# Changing a minibinder against an Enterococcus TIM44-like protein

The surface covered by this 68-residue minibinder, on a TIM44-like domain-containing protein from Enterococcus, spans helices, strands and a terminal loop, with hydrophobic side chains set among charged ones. All structures here are computed, and each effect comes from comparing predicted interfaces, not from measurement.

Target sequence: MFYLLLCQERNNKKKELCATVENIFLTIQNAWDHETLEKVRNCYTQRLFEEHQRVLQENEADGVKNHTKKVSIQGLENYRKIHEESFSIRIDFSCLDYTIDRRDRRVISGSRRRQQQFSQIWYFDYDQEGKHWRADFIQPIYTD

Starting binder: MKLNLTKEELLEILNHPELEEYIDEIRDYLSEKMKESKEYRDFFVQGINDKEEIKKINKKLAEENDKL

Predicted complex (target, then binder):
């Protein structure tokens, strides 16, 4: 039946897109934790890469380091096509999120033990030359 | 176009389903603000959810708008 085949194709494209989003998200979070963003530059647009690098440089100058460990994606929701080469998607995830003082390694904020819940809207732009998606903007979600 | 909006107003627009045509322009604006301001980088890159800090940012931006 043509309808079932069209639904299967749509589901396969959705699964492929979700896998791409999850891979980019997890790759970036790991590189953030290790301060190795240059190794994953192809996951970023140039402007987002520059801002993430600037924040890491500012944290280093302030003598602090932020860690994101044990990242677990709990859901991808609210896919929104912006145009043919751009979409956004909400990522619900948990991780250990904490900041340390580099000199004595004491926790300044967050917790080494407690998994915290986060929701963010990630924006992706397609790189026509590289033929892959790049993260371009991340929007925090505020809940009261 | 140039936007003279607060971070909270820009977030509201980004979340609004009927404003898809402005999303590129707003991302461009916020990306430029992140180049200029540690406050914007802290907010958008690190996802700060401190309501008191948000209130301080909103108050500061309102004072700047009054000068304009």
């Amino acid at each position: 039946m043509f309808y079932l085949l069209l639904c299967q194709e749509r589901n396969n494209k959705k699964k492929e897109l979700c896998a791409t989003v999850e891979n980019i998200f997890l790759t970036i979070q790991n590189a953030w934790d290790h301060e190795t963003l240059e190794k994953v530059r192809n996951c970023y647009t140039q402007r987002l890469f520059e801002e993430h690098q600037r924040v890491l440089q500012e944290n280093e100058a302030d003598g602090v380091k932020n860690h994101t460990k044990k990242v677990s994606i709990q859901g991808l929701e609210n896919y929104r096509k912006i145009h043919e080469e751009s979409f956004s998607i909400r990522i619900d995830f948990s991780c250990l999120d904490y900041t340390i003082d580099r000199r004595d390694r004491r926790v300044i904020s967050g917790s080494r033990r407690r998994q915290q819940q986060f929701s963010q809207i990630w924006y992706f732009d397609y790189d026509q030359e590289g033929k892959h998606w790049r993260a371009d903007f991340i929007q925090p979600i505020y809940t009261d | 176009m140039k936007l003279n909006l607060t971070k909270e107003e820009l977030l509201e627009i980004l979340n609004h389903p009927e404003l898809e045509e402005y999303i590129d322009e707003i991302r461009d604006y916020l990306s430029e603000k992140m180049k200029e301001s540690k406050e914007y980088r802290d907010f958008f890159v690190q996802g700060i959810n401190d309501k008191e800090e948000i209130k301080k940012i909103n108050k500061k931006l309102a004072e700047e708008n009054d000068k304009l």

Each mutant changes binder residues in the running best, initially the starting binder.

## E21K/I57F

Neither E21, in a loop, nor I57, in helix 4, touches the target steadily. The variant's predicted affinity is roughly maintained. The new residues also make no steady contact, which probably explains the tolerance. Neither change is kept.

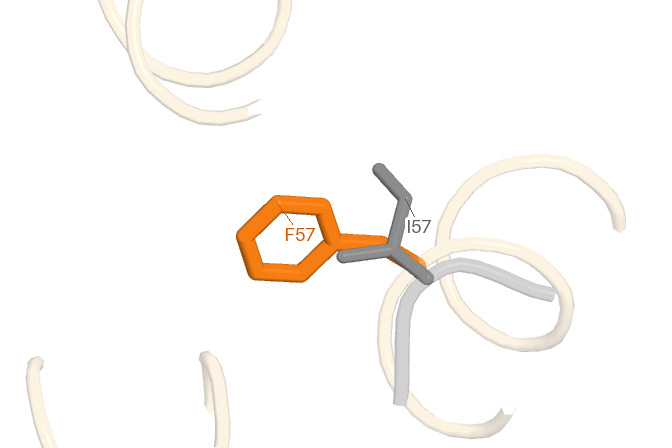
I57F, with the old binder laid onto the new pose and no target residue close enough to draw; close-ups show old side chains gray, new ones orange and target residues blue. Only one of the repeated predictions is pictured each time, with dashes for its possible hydrogen bonds; a bond that most other predictions lack is treated as absent in the text.

## L11V/R41K

L11 in helix 1 rests on target Q139 and Y142. R41 in helix 3 lies against target R54 and V55 and forms a salt bridge with E58. Relative to the running best, these changes make the predicted interaction much weaker. The mutant cannot be placed reliably, so contacts offer no explanation.

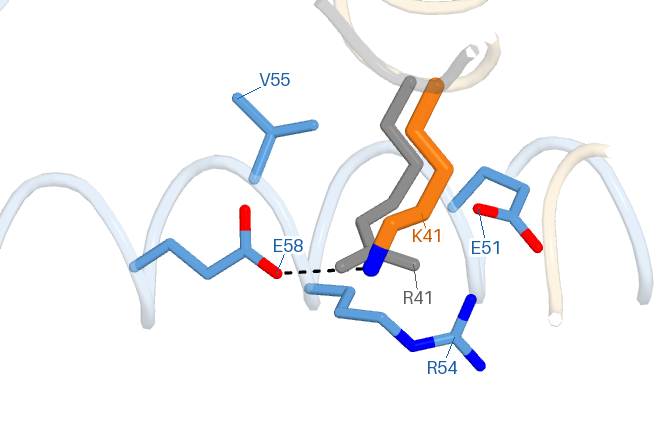
R41K beside target E51, R54, V55 and E58.

## I23T/D42Y

Loop residue I23 touches target I82 and Y123, while D42 in helix 3 sits near the similarly charged target E58. Here's the takeaway: predicted binding improves greatly.

Y42 meets target V55 and hydrogen-bonds to N59, whereas T23 has no steady partner. The binder shifts, bringing its P17 against target I121, Q139 and I141. Replacing charge repulsion with packing and a hydrogen bond plausibly helps, though neither change is tested alone. This mutant becomes the running best.

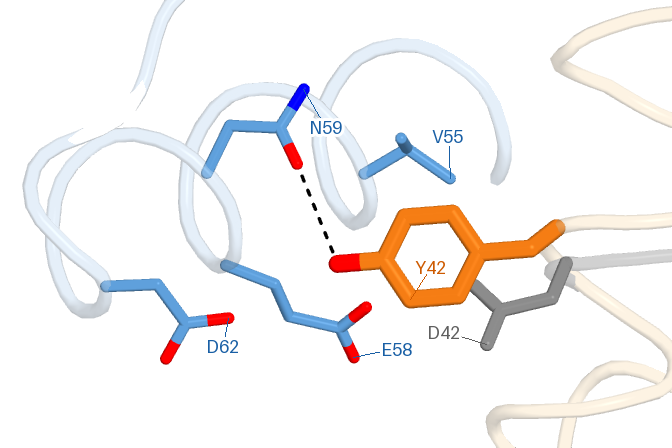
D42Y beside target V55, E58, N59 and D62.

## L30F/R41L

L30 in helix 2 leans on target F137, and binder R41 pairs with target E58. The modelled interaction suffers badly. F30 still reaches target F137, and L41 touches target E51, R54 and V55, but the salt bridge is gone. That loss, or the ring's extra bulk, may be responsible.

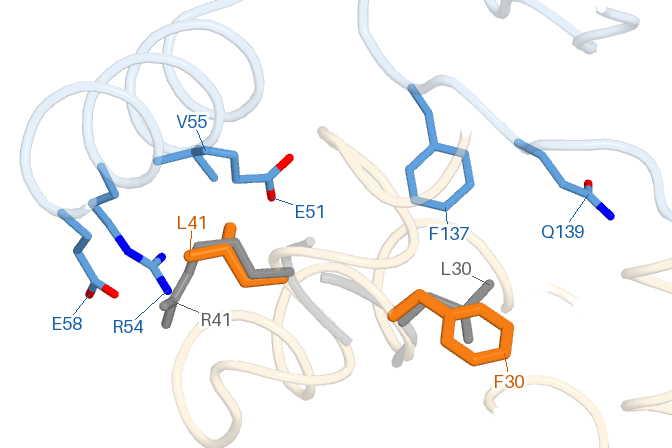
R41L and L30F with target E51, R54, V55, E58, F137 and Q139.

## E21K/Q46M

In the running best, E21 now forms a salt bridge with target R80 and touches I82. Q46 in helix 3 contacts target W32 and V55. Together, the changes produce a large loss in predicted binding.

M46 keeps those contacts and adds target N66, while K21 loses its partners. Charge reversal probably matters more now that there is a salt bridge to break.

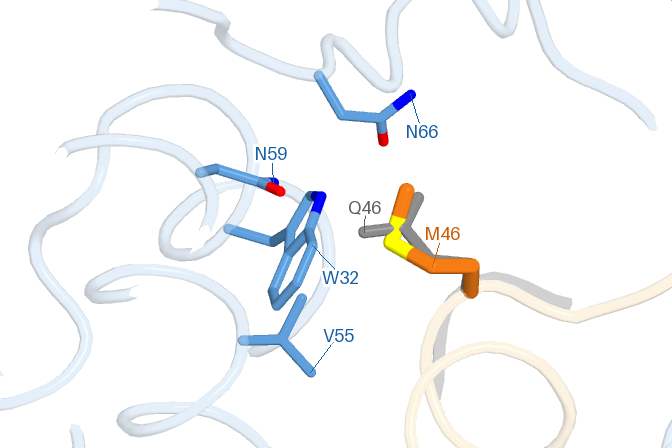
Q46M with target W32, V55, N59 and N66.

## L30I/K35R

In helix 2, L30 contacts target F137, and K35 only grazes target E51 and R54. Introduced into this binder, the pair is predicted to impair binding severely. Both new residues keep the same partners, but the binder shifts and its P17 leaves target I121, Q139 and I141. Isoleucine branches nearer the backbone and may seat the helix differently.

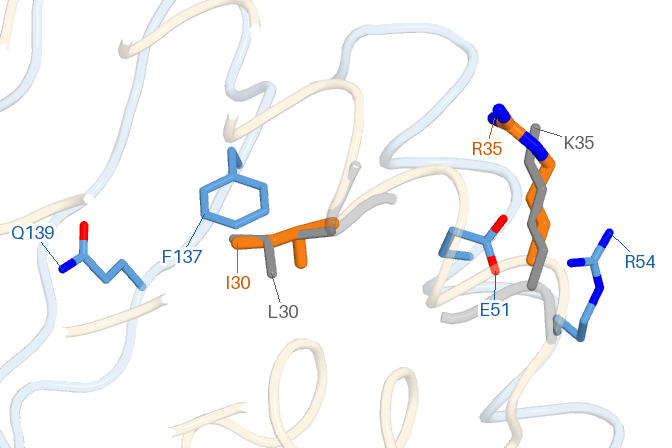
K35R and L30I with target E51, R54, F137 and Q139.

## L30V/G47E

L30 sits on target F137, while loop residue G47 brushes target F118 and Q120. The variant's predicted affinity decreases sharply, and no dependable pose emerges. Valine may be too short, or glutamate may not fit where glycine does.

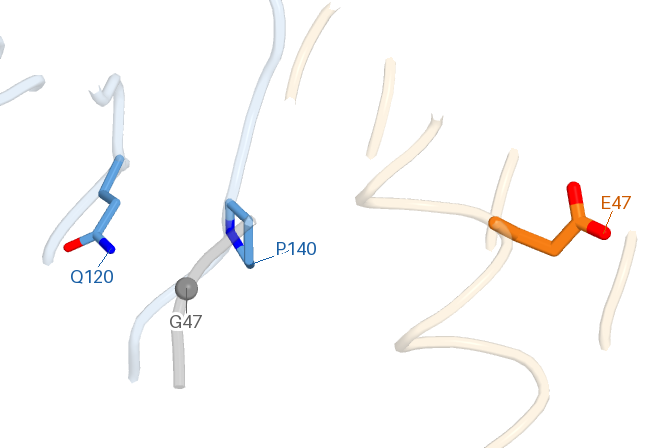
G47E laid onto the earlier pose, near target Q120 and P140.

## D28K/F44S

D28 in helix 2 forms a salt bridge with target R47, and F44 in helix 3 nestles against target F137 and P140. These changes make the computed interaction much weaker than the running best's. K28 only skims target I82 and H83, and S44 touches target V55 instead. Losing both a charge pair and aromatic packing is the likely cost.

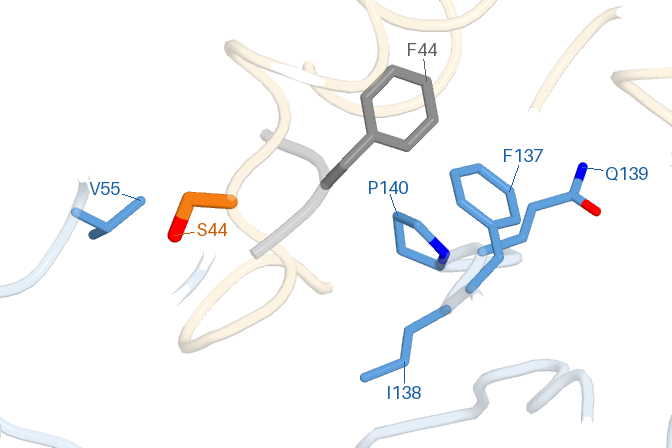
F44S with target V55, F137, I138, Q139 and P140.

## E21K/Q46S

E21 pairs with target R80, and Q46 lies against target W32 and V55. The takeaway: predicted binding deteriorates greatly. The mutant has no reliable placement. Like E21K/Q46M, it reverses the charge facing target R80, making lysine a shared suspect, though the shorter serine may contribute.

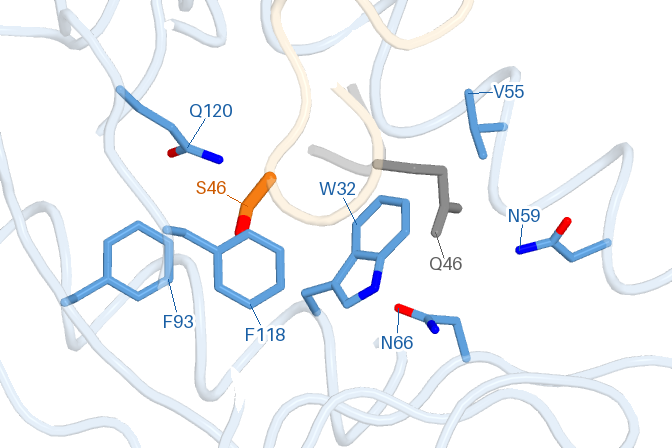
Q46S laid onto the earlier pose, near target residues including W32, V55, N59 and N66.

## Y42E/K55L

Y42 engages target V55 and N59, while K55 in helix 4 rests on the target's own Y142. The predicted interaction suffers heavily, leaving no trustworthy pose. Glutamate may restore the repulsion with target E58 while giving up the ring's packing, but K55L could also matter.

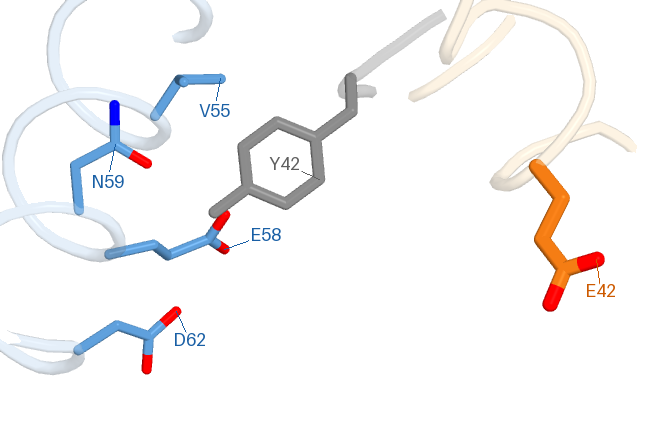
Y42E laid onto the earlier pose, near target V55, E58, N59 and D62.

## R27N/V45Q

R27 in helix 2 lies across target Y123 and F137 and forms salt bridges with D125 and D136. V45 in helix 3 fits among target W32, E51, H52 and V55. Introduced into the running best, the changes produce a steep loss in modelled binding. The pose is uncertain, but asparagine lacks arginine's reach and charge, and polar glutamine may suit valine's niche poorly.

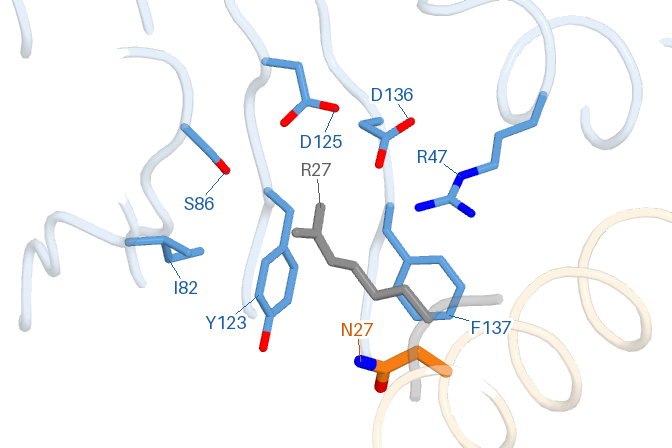
R27N laid onto the earlier pose, near target residues including Y123, D125, D136 and F137.

## E21I/Y22L

E21 pairs with target R80. Its loop neighbour Y22 contacts target Y123, F137 and Q139, hydrogen-bonding to Q139 and, through its backbone, to Y123. In this binder, the changes greatly impair predicted binding.

I21 touches target R80, I82 and Y123 without a salt bridge. L22 keeps the backbone bond but loses the bond to target Q139, and the binder shifts. The missing charge pair may again contribute.

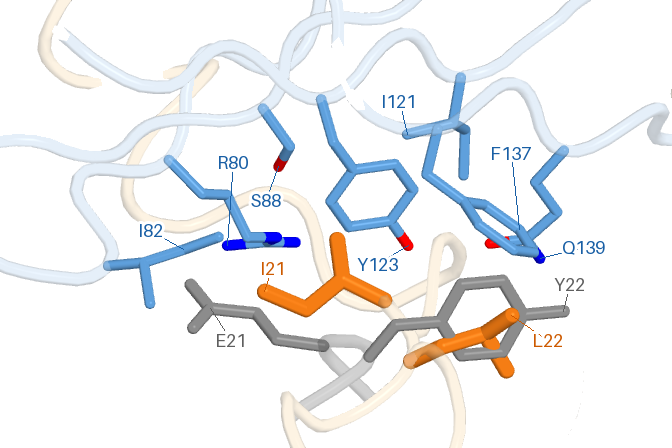
Y22L and E21I with target residues including R80, I82, Y123, F137 and Q139.

## E20Y/Y22V

Loop residue E20 has no steady partner, whereas Y22 engages target Y123, F137 and Q139. The variant's predicted affinity increases.

Y20 bonds through its backbone to target R80, and V22 makes only glancing contact. Binder L14 and S31 gain hydrogen bonds to target Q139 and E51, respectively, while binder R27 loses its salt bridges. The loop may settle more favorably, but the contacts do not clearly explain the gain. This mutant becomes the running best.

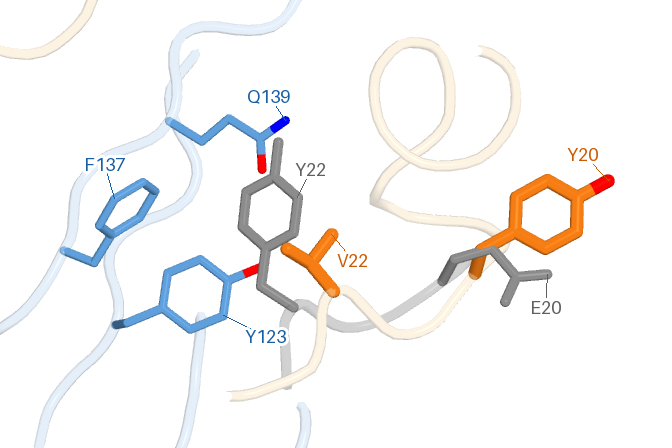
Y22V and E20Y with target Y123, F137 and Q139.

## Y20E/F44S

Y20 makes its backbone bond to target R80, and F44 presses on target F137 and P140. Relative to the running best, the changes make the predicted interaction weaker. E20 preserves the backbone bond, but S44 merely brushes target W32, H52 and V55, suggesting that the missing phenylalanine ring is the main cost.

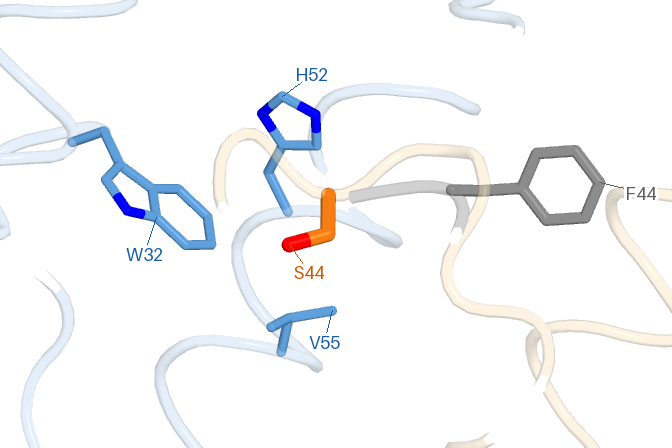
F44S, with the old binder laid onto the new pose, near target W32, H52 and V55.

## V22F/I48L

Both loop residues make light contact, V22 with target Y123 and Q139, and I48 with target F118 and P140. Here, predicted binding deteriorates sharply.

F22 gains a backbone bond to target Y123 and rests on F137 and Q139, while L48 grazes target Y142. However, binder L14, P17 and E18 lose contacts, so the larger ring may gain its own at its neighbours' expense.

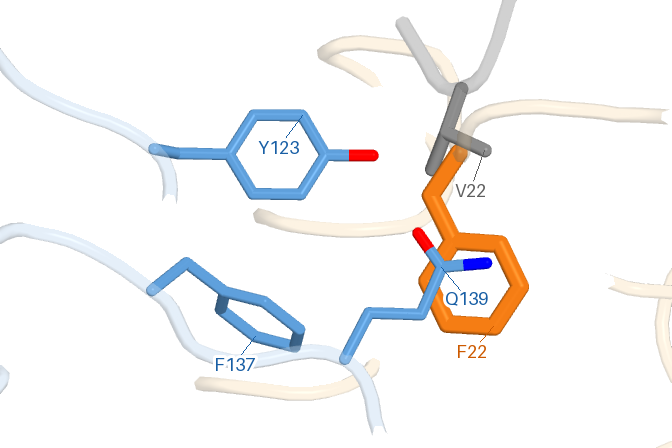
V22F with target Y123, F137 and Q139.

## R41E/V45M

R41 pairs with target E58 despite lying near target R54, and V45 sits among target W32, E51, H52 and V55. The computed interaction suffers greatly.

E41 pairs with target R54 but faces the like charge of E58. M45 loses target W32 and E51, and the binder shifts. The new salt bridge apparently cannot offset these disruptions.

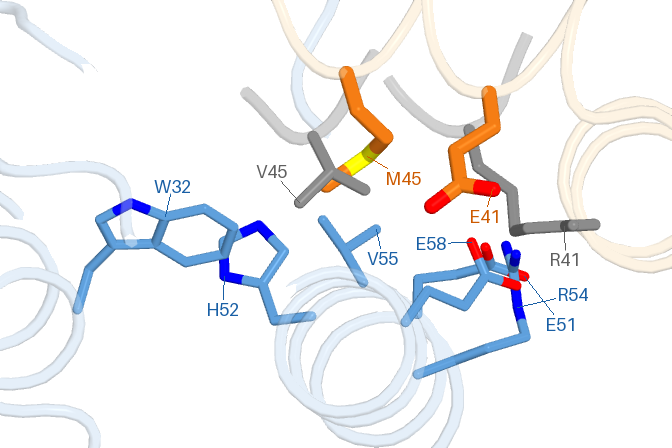
V45M and R41E with target W32, E51, H52, R54, V55 and E58.

## What the predictions favor

The best design overall carries E20Y/Y22V/I23T/D42Y and is predicted to bind far better than the start.

Final binder: MKLNLTKEELLEILNHPELYEVTDEIRDYLSEKMKESKEYRYFFVQGINDKEEIKKINKKLAEENDKL

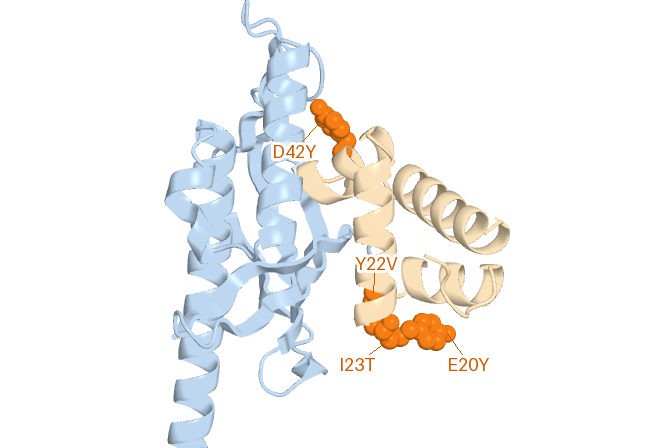
The final complex, with the target pale blue, the binder pale orange and changed side chains as orange spheres.

The predictions favor a hydrophobic centre: binder L30 and aromatic F44 on target F137, and compact V45 beside target W32, H52 and V55. Alongside it, they favor tyrosine at binder position 42, reaching target V55 and N59, and complementary charges, with R41 facing target E58 and D28 facing target R47. The binder loop does best with a small residue at 22, glutamate kept at 21, P17 against the target and backbone bonds to target R80.

They disfavor acidic residues facing target E58, serine at binder position 44, longer side chains at 45 and even conservative replacements of L30. Because the changes come in pairs, each single-position preference remains an inference.